# A minibinder on the single-stranded DNA-binding protein of Agrobacterium fabrum

The surface this binder covers takes in a short helix, several strands and neighbouring loops, with aliphatic and aromatic side chains lying among charged ones. It belongs to the SSB domain of the single-stranded DNA-binding protein from Agrobacterium fabrum.

Target sequence: VNKVILIGNVGADPEIRRTQDGRPIANLRIATSETWRDRNSGERKEKTEWHTVVVFNEGLCKVVEQYVKKGAKLYIEGQLQTRKWQDQTGNDRYSTEIVLQGFNSTL

Starting minibinder, 70 residues: SSEEEVNLRAALLLARLNQGRFPEFVRKMRARGSEDSEDELMIRAVRRVRAALRRFPDASDEAIIDYVIQ

Modelled complex:
């Protein structure tokens, strides 16, 4: 099973671009935070992780465009996808993203 | 598909909930004794929206949101 759930805040206004055939694609940066208390010091600790979320579903892109701005709280269901690309020196690079495509995706 | 349509409507309703009515949902759950985190309450709200859409597919968006918050 490949399923990811994120609850977090949008770190910048979404970037919406279009393919050559006019289909929208939305890019989001989502911050998730976890807090806990350090057992030794009693001190409150926080860890923030950043995630790249890519929205291919056209209907969800419209929701993003209409409702989602920097700071918005989102619930996301999607899947992990790792894409391969080459940097300027020809080296293989890998980027793991959360993808919202089909019927099991939402925000 | 009908599943895809329900998912899209749920996303719209959750977006509207998050524009200002989610704190009302949190307050009501706290008044009923919930100690869940806001993230756990968000998961609960998502489940309630989906269940309400399946039960009352023809209800207005406001009626669904009111039912979920209730």
């Amino acid at each position: 099973v490949n399923k990811v759930i994120l609850i977090g805040n949008v770190g910048a206004d979404p970037e919406i671009r279009r393919t050559q055939d006019g289909r929208p694609i939305a890019n989001l940066r989502i911050a998730t935070s976890e807090t806990w208390r350090d057992r030794n010091s009693g001190e409150r600790k926080e860890k923030t992780e950043w995630h790249t979320v890519v929205v291919f579903n056209e209907g969800l892109c419209k929701v993003v465009e209409q409702y989602v701005k920097k700071g918005a709280k989102l619930y996301i269901e999607g899947q992990l996808q790792t894409r391969k690309w080459q940097d300027q020196t020809g080296n293989d690079r890998y980027s793991t993203e959360i993808v919202l495509q089909g019927f099991n995706s939402t925000l | 598909s009908s599943e895809e349509e329900v998912n899209l409507r749920a996303a719209l309703l959750l977006a509207r909930l998050n524009q200002g009515r989610f704190p009302e949902f949190v307050r009501k759950m706290r008044a009923r004794g919930s100690e869940d985190s806001e993230d756990e309450l968000m998961i609960r709200a998502v489940r309630r929206v989906r269940a309400a859409l399946r039960r009352f597919p023809d209800a207005s968006d406001e009626a669904i949101i009111d039912y979920v918050i209730q």

Nothing was measured in the lab: all structures were predicted, and each effect was judged by a computed score for the interface.

At the start, binder helix 1 ran from the target's Phe103 loop past its helical Gly59, Val63 and Tyr67. Binder helix 3 lay across the target's strands, meeting Ile7, Lys73, Tyr75 and Glu77. Each variant was compared with the parent sequence, the best design up to that point.

## Helix 1 at the Phe103 loop

Glu3Leu and Asn7Met, both in helix 1, were together predicted to strengthen binding. Binder Asn7 had hydrogen-bonded to the backbone of target Phe103, whereas Met7 packed against that residue and target Leu60. Leu3 only grazed Phe103, on which Glu3 had rested. A flexible, nonpolar methionine plausibly suited these hydrophobic neighbours, though neither swap was tested alone. Both were carried forward.

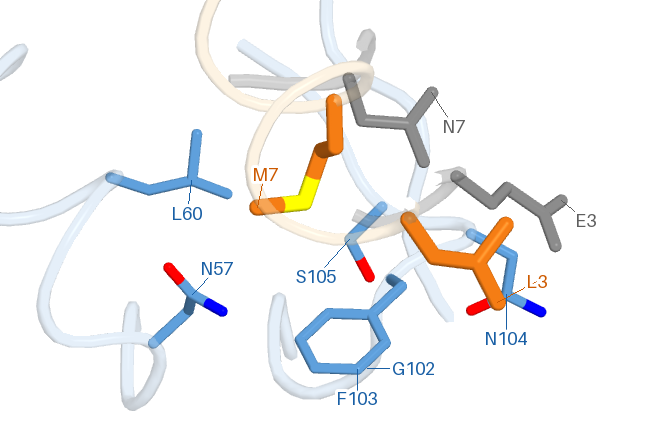
Asn7Met and Glu3Leu near target Leu60 and Phe103, with old side chains gray, new ones orange and target residues blue. Dashes in these pictures mark polar contacts in a single prediction; the text follows the consensus of the predictions, so the two can differ.

## The strand face and the binder's flanks

Asp39Trp in helix 3, with Asp58Asn in a loop, was far inferior by the score. Binder Asp39 had packed on target Ile7 and formed a salt bridge with target Lys73, while Asp58 had no stable contact. Each swap removed a negative charge, but the variant could not be placed reliably, so the cause stayed open.

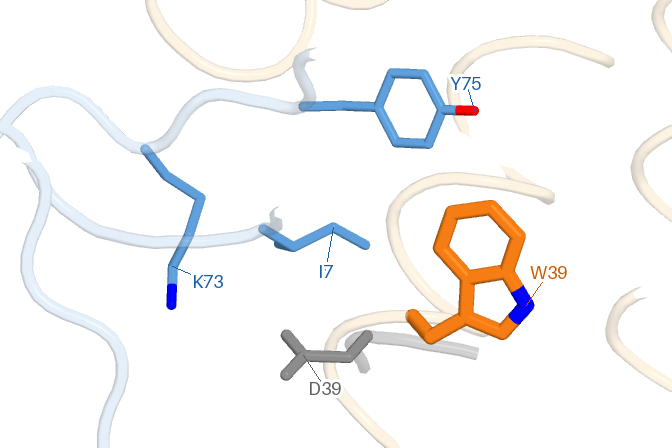
Asp39Trp beside target Ile7, Lys73 and Tyr75.

Ser1Tyr and Asp39Met were expected to reduce affinity. At the binder's N-terminus, Tyr1 gave up serine's faint touch on target Phe103. Met39 still met target Ile7, but being uncharged it could not pair with Lys73, a loss that may have gone uncompensated here.

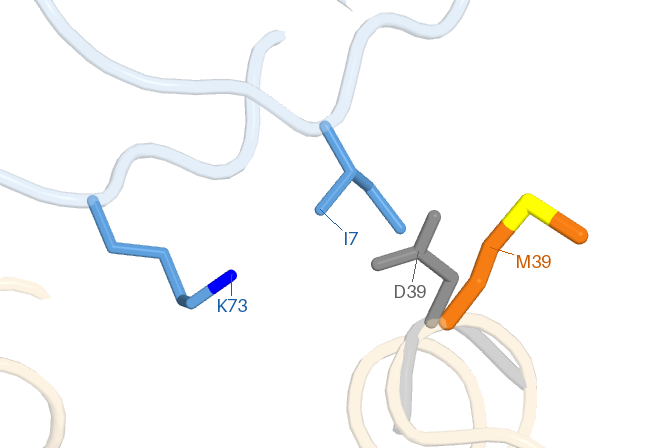
Asp39Met with target Ile7 and Lys73.

A variant carrying Leu14Tyr in helix 1 and Arg50Lys in helix 3 was predicted to weaken binding. Binder Leu14 had brushed target Thr106 and Leu107; the larger tyrosine packed on Tyr75 and Thr106. Lys50 kept the salt bridge to target Glu77. However, binder Met7 lost target Leu60, suggesting that the new packing came at a cost further along helix 1.

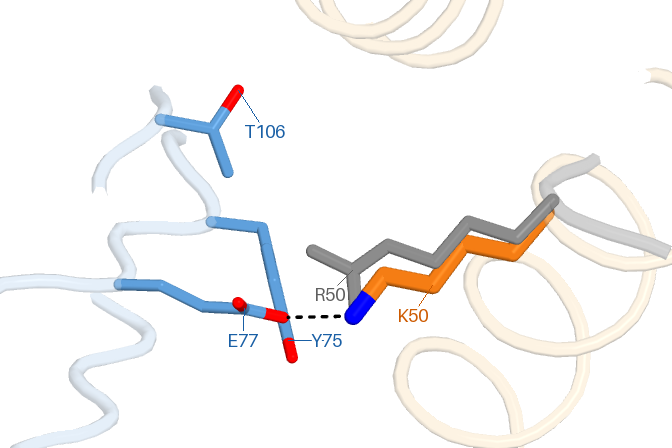
Arg50Lys near target Tyr75, Glu77 and Thr106.

Leu3Phe with Glu38Leu proved inferior by the score. Binder Phe3 packed more fully on target Phe103 than leucine had, and binder Ile43 gained target Tyr75. Against that, Leu38 in helix 3 lost glutamate's salt bridge to target Lys73, and binder Met7 and Leu8 both left target Leu60. The aromatic pairing apparently did not repay these losses.

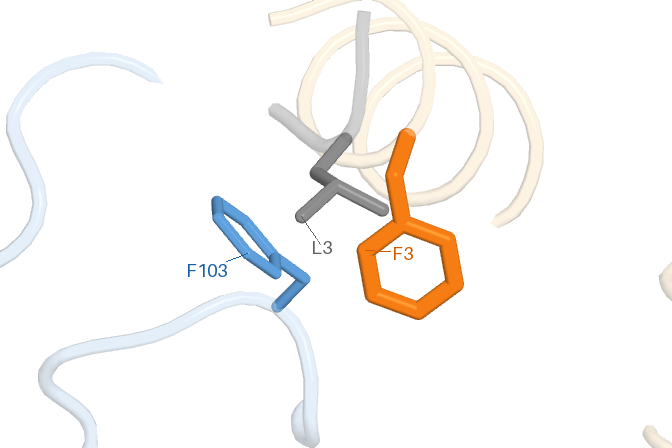
Leu3Phe next to target Phe103.

## The middle of helices 1 and 3

Ala11Val and Asp39Lys were predicted to weaken binding sharply, and no dependable pose emerged. Binder Ala11, in helix 1, had lightly touched target Leu60, Val63, Thr106 and Leu107, where a branched side chain might be crowded. Lys39 would also have brought a positive charge toward target Lys73. Either could have been responsible.

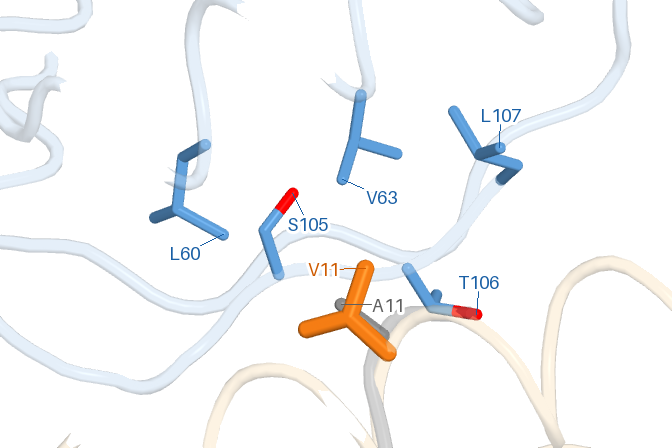
Ala11Val among target Leu60, Val63, Thr106 and Leu107.

Pairing Leu14Val with Asp39Glu was expected to lower affinity. The shorter Val14 no longer reached target Thr106 or Leu107. Binder Glu39 stayed on target Ile7 but lacked the salt bridge to Lys73, so conserving a charge did not conserve its pairing.

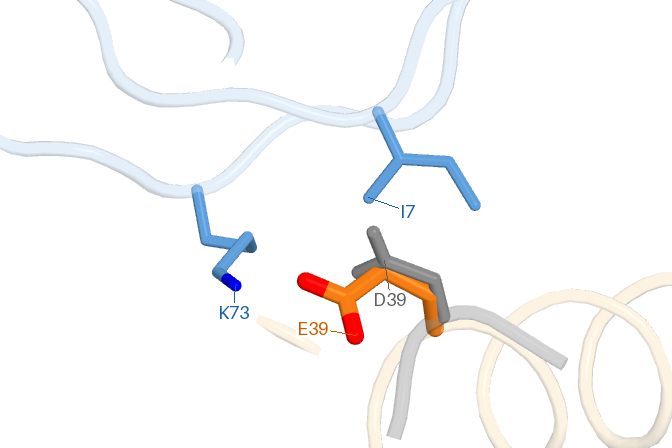
Asp39Glu alongside target Ile7 and Lys73.

The score rated Ala11Ser plus Val46Thr inferior. Binder Ser11 kept alanine's light contacts, and Thr46 in helix 3 stayed on target Tyr75, but each put a hydroxyl into largely nonpolar surroundings, probably a poor match. Although binder Arg50 gained a hydrogen bond to target Thr106, binder Met7 and Leu8 lost target Leu60, and binder Gln19 lost target Tyr67.

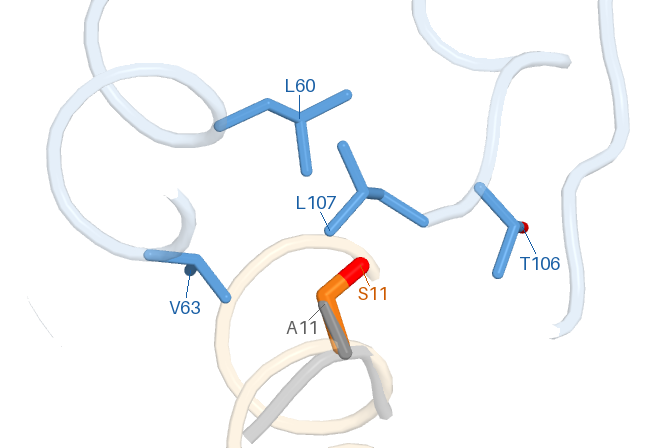
Ala11Ser facing target Leu60, Val63, Thr106 and Leu107.

With Leu8Asp and Asp39Leu, predicted binding weakened greatly and the binder had no trustworthy placement. Leu8 in helix 1 had covered target Gly59 and Leu60, a nonpolar spot where burying a carboxylate should be costly. Leu39 could not have kept the salt bridge to target Lys73 either.

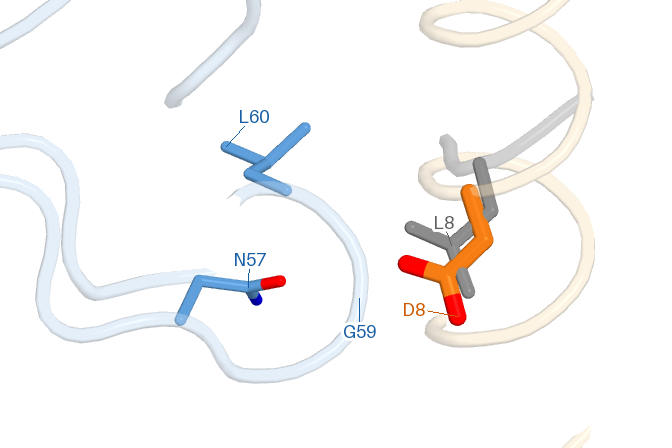
Leu8Asp near target Asn57, Gly59 and Leu60.

Ala15Val together with Arg50Phe was expected to reduce affinity substantially. Val15 in helix 1 rested on target Tyr67, as alanine had. Binder Phe50 packed on target Leu107 in place of the salt bridge to Glu77, which may have left that acid without a partner. Binder Leu8 also lost target Leu60, and Gln19 lost target Tyr67.

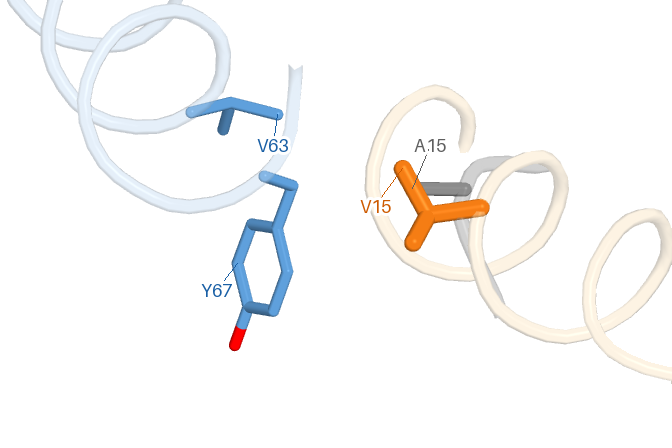
Ala15Val beside target Val63 and Tyr67.

Gln19Ile and Val46Ile gave a variant inferior by the score. Ile19 in helix 1 still packed on target Tyr67, and Ile46 on target Tyr75. The one recorded loss was between binder Met42 and target Ile7. Extra bulk at binder position 46, a helical turn away, might have displaced the methionine.

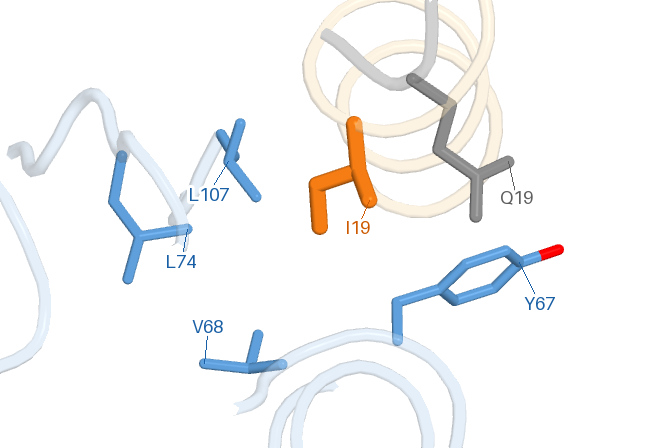
Gln19Ile with target Tyr67, Val68, Leu74 and Leu107.

The combination of Ala15Leu and Asp39Trp was expected to enhance affinity. Where binder Ala15 had packed on target Tyr67, leucine lightly touched Val63, Tyr67, Val68 and Leu74. Trp39 only skimmed target Ile7 and gave up the Lys73 salt bridge. Binder Asn18 now packed on target Lys73, binder Ile43 moved from target Ile7 to Ile5, and binder Gln19 left target Tyr67.

Since Asp39Trp had fared badly alongside Asp58Asn, its partner swap evidently mattered. Leu15 may have helped by reaching into a hydrophobic recess, but it was not tested alone. Both swaps entered the parent sequence.

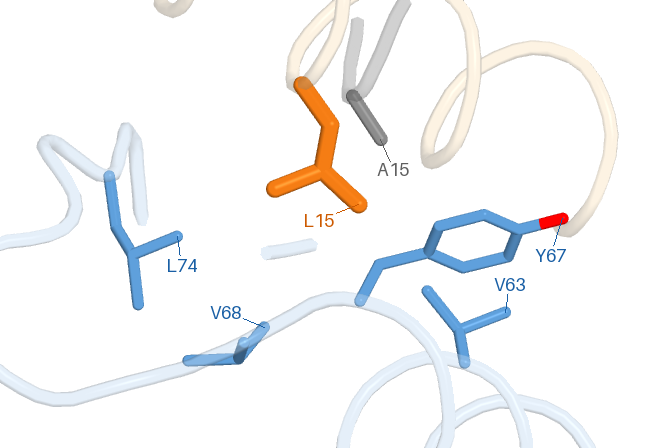
Ala15Leu amid target Val63, Tyr67, Val68 and Leu74.

## The first turns of helix 1 and the Tyr75 strand

Ser1Asn with Glu4Ile was far inferior by the score and yielded no credible pose. Binder Glu4, originally hydrogen-bonded to target Asn57, lay against target Phe103 in this parent, and Ser1 grazed the same residue. Isoleucine, branched near the backbone, may have fitted less well than the flexible glutamate.

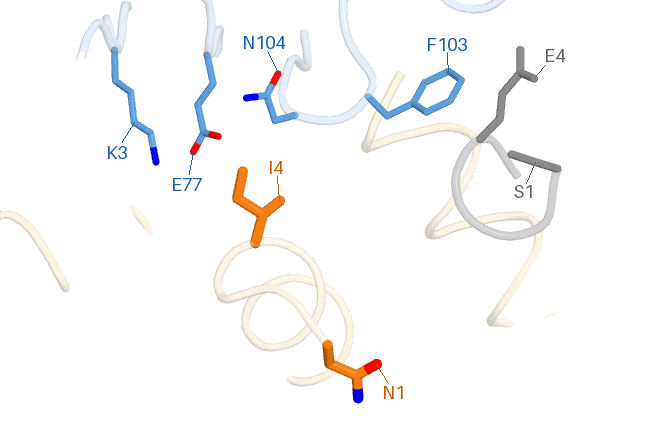
Glu4Ile and Ser1Asn laid onto the parent's pose, near target Lys3, Glu77, Phe103 and Asn104.

A large reduction in affinity was expected for Glu4Phe and Ala11Val, again without a reliable pose. Binder Phe4 replaced the glutamate on target Phe103, and Val11 added bulk beside target Leu60, Thr106 and Leu107. The repeated poor result with Val11 was consistent with tight space, although another swap accompanied it each time.

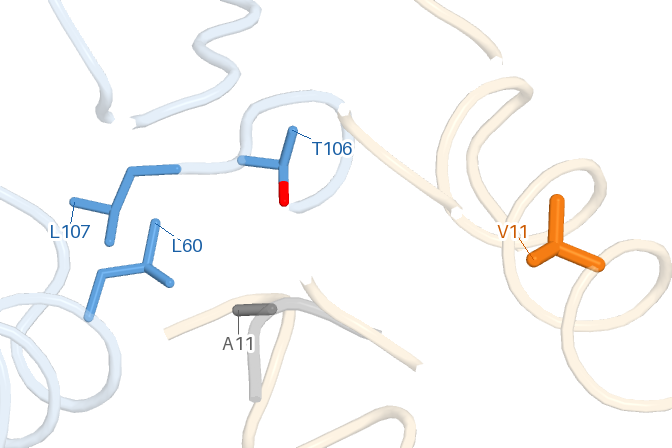
Ala11Val laid onto the parent's pose, with target Leu60, Thr106 and Leu107.

Leu12Trp and Ile43Met were predicted to weaken binding markedly. Leu12 in helix 1 had spanned target Val63 and Tyr67; tryptophan kept only Tyr67, while binder Leu15 settled onto Val63. Met43 in helix 3 preserved the contacts with target Ile5 and Tyr75. The broad indole may have fitted poorly, but these modest changes did not explain so large a drop.

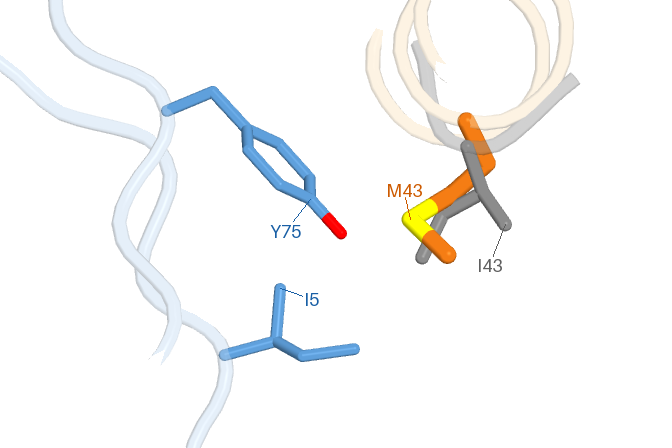
Ile43Met against target Ile5 and Tyr75.

By the score, Leu3Glu plus Met7Ala was greatly inferior, and its placement was uncertain. In this parent, binder Leu3 packed on target Phe103, and Met7 bridged Phe103 and Leu60. Restoring a charge at one position and shortening the other probably stripped much of the nonpolar cover from that patch.

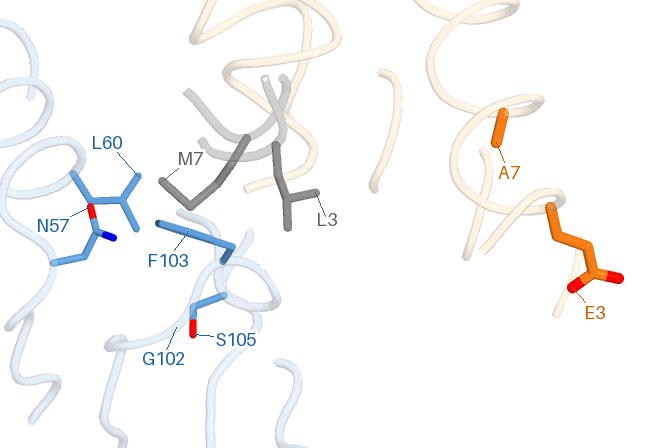
Met7Ala and Leu3Glu laid onto the parent's pose, near target Asn57, Leu60 and Phe103.

Glu4Ala combined with Leu12Ser was expected to reduce affinity severely. Binder Ala4 still packed on target Phe103, but the small, polar Ser12 held neither target Val63 nor Tyr67. That lost hydrophobic contact was the more visible explanation, though the loss of glutamate could also have counted.

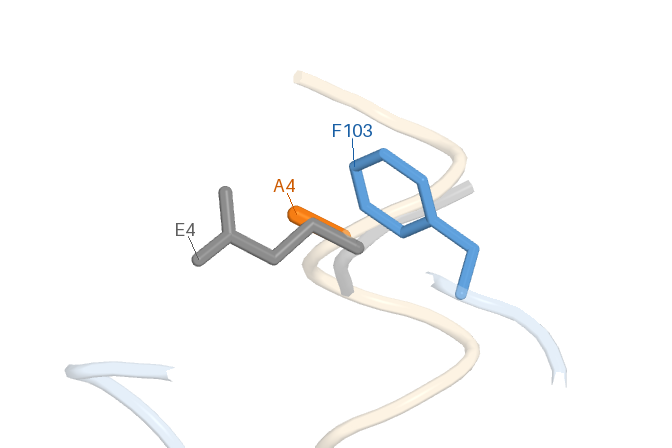
Glu4Ala beside target Phe103.

For Leu3Glu and Met42Ile, the prediction was much weaker binding, with no convincing pose. Glu3 again replaced the leucine on target Phe103. In helix 3, Met42 had stretched between target Ile7 and Tyr75, a span the shorter, branched isoleucine might not have managed.

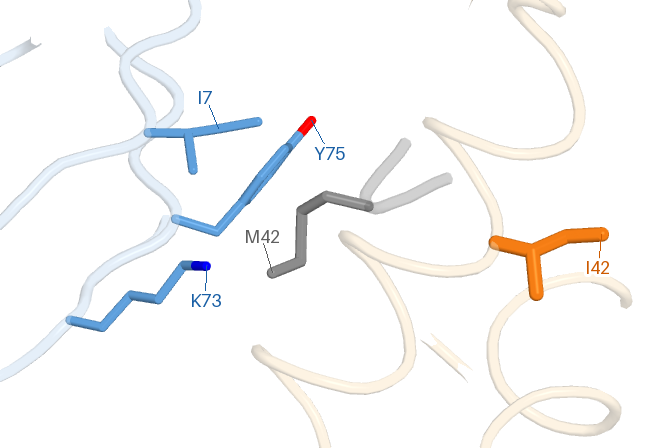
Met42Ile laid onto the parent's pose, by target Ile7, Lys73 and Tyr75.

Glu4Tyr with Arg50Gln came out far inferior by the score and could not be positioned with confidence. Binder Tyr4 put a bulky ring where glutamate had met target Phe103, and neutral Gln50 could not reproduce arginine's salt bridge to target Glu77. Their separate effects remained unknown.

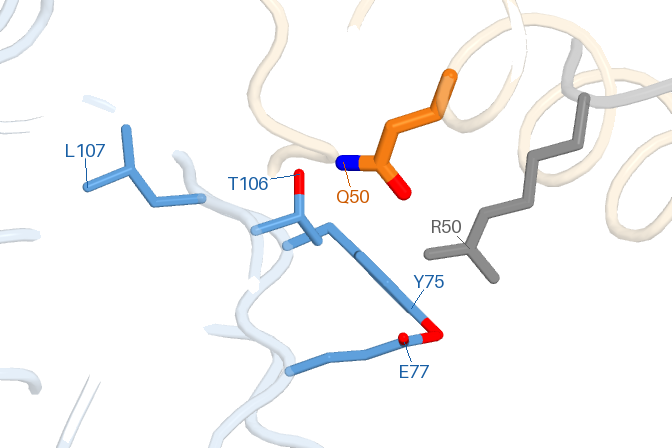
Arg50Gln laid onto the parent's pose, near target Tyr75, Glu77, Thr106 and Leu107.

## The whole interface

The best design carried Glu3Leu, Asn7Met, Ala15Leu and Asp39Trp. It was far superior to the start by the score, and its interface was predicted with confidence.

Final sequence: SSLEEVMLRAALLLLRLNQGRFPEFVRKMRARGSEDSEWELMIRAVRRVRAALRRFPDASDEAIIDYVIQ

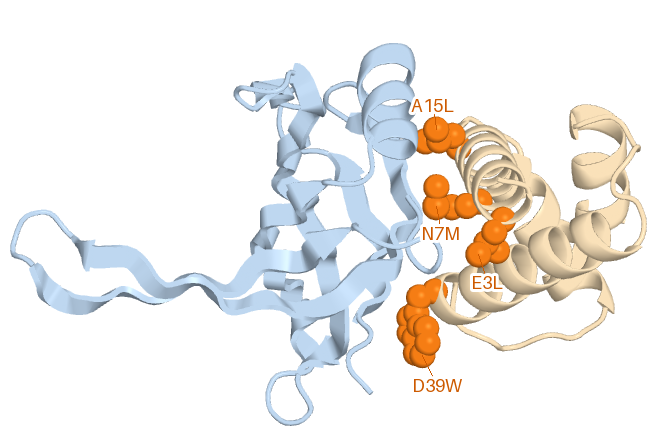
The final complex, with the target pale blue, the binder pale orange and side chains that differ from the start as orange spheres.

Because the swaps came in pairs, preferences at single positions remained inferences. Along helix 1, the predictions favored nonpolar side chains of moderate size: binder Leu3 and Met7 around target Phe103, Met7 and Leu8 on target Leu60, and Leu12 across target Val63 and Tyr67, with Leu15 nearby. They also favored retaining binder Glu4, a small Ala11, and Asn18 against target Lys73.

On helix 3, they favored binder Met42, Ile43 and Val46 over the hydrophobic face of target Ile5, Ile7 and Tyr75, with Arg50 pairing with target Glu77. Binder position 39 depended on context, and its salt bridge was dispensable in the design with Leu15 and Trp39.

The predictions argued against charged or polar replacements at binder positions 3, 8, 12 and 46, shortening Met7, adding bulk at 11 or 12, and removing the positive charge at 50. Overall, they favored continuous, closely fitted hydrophobic cover, with one ion pair at target Glu77.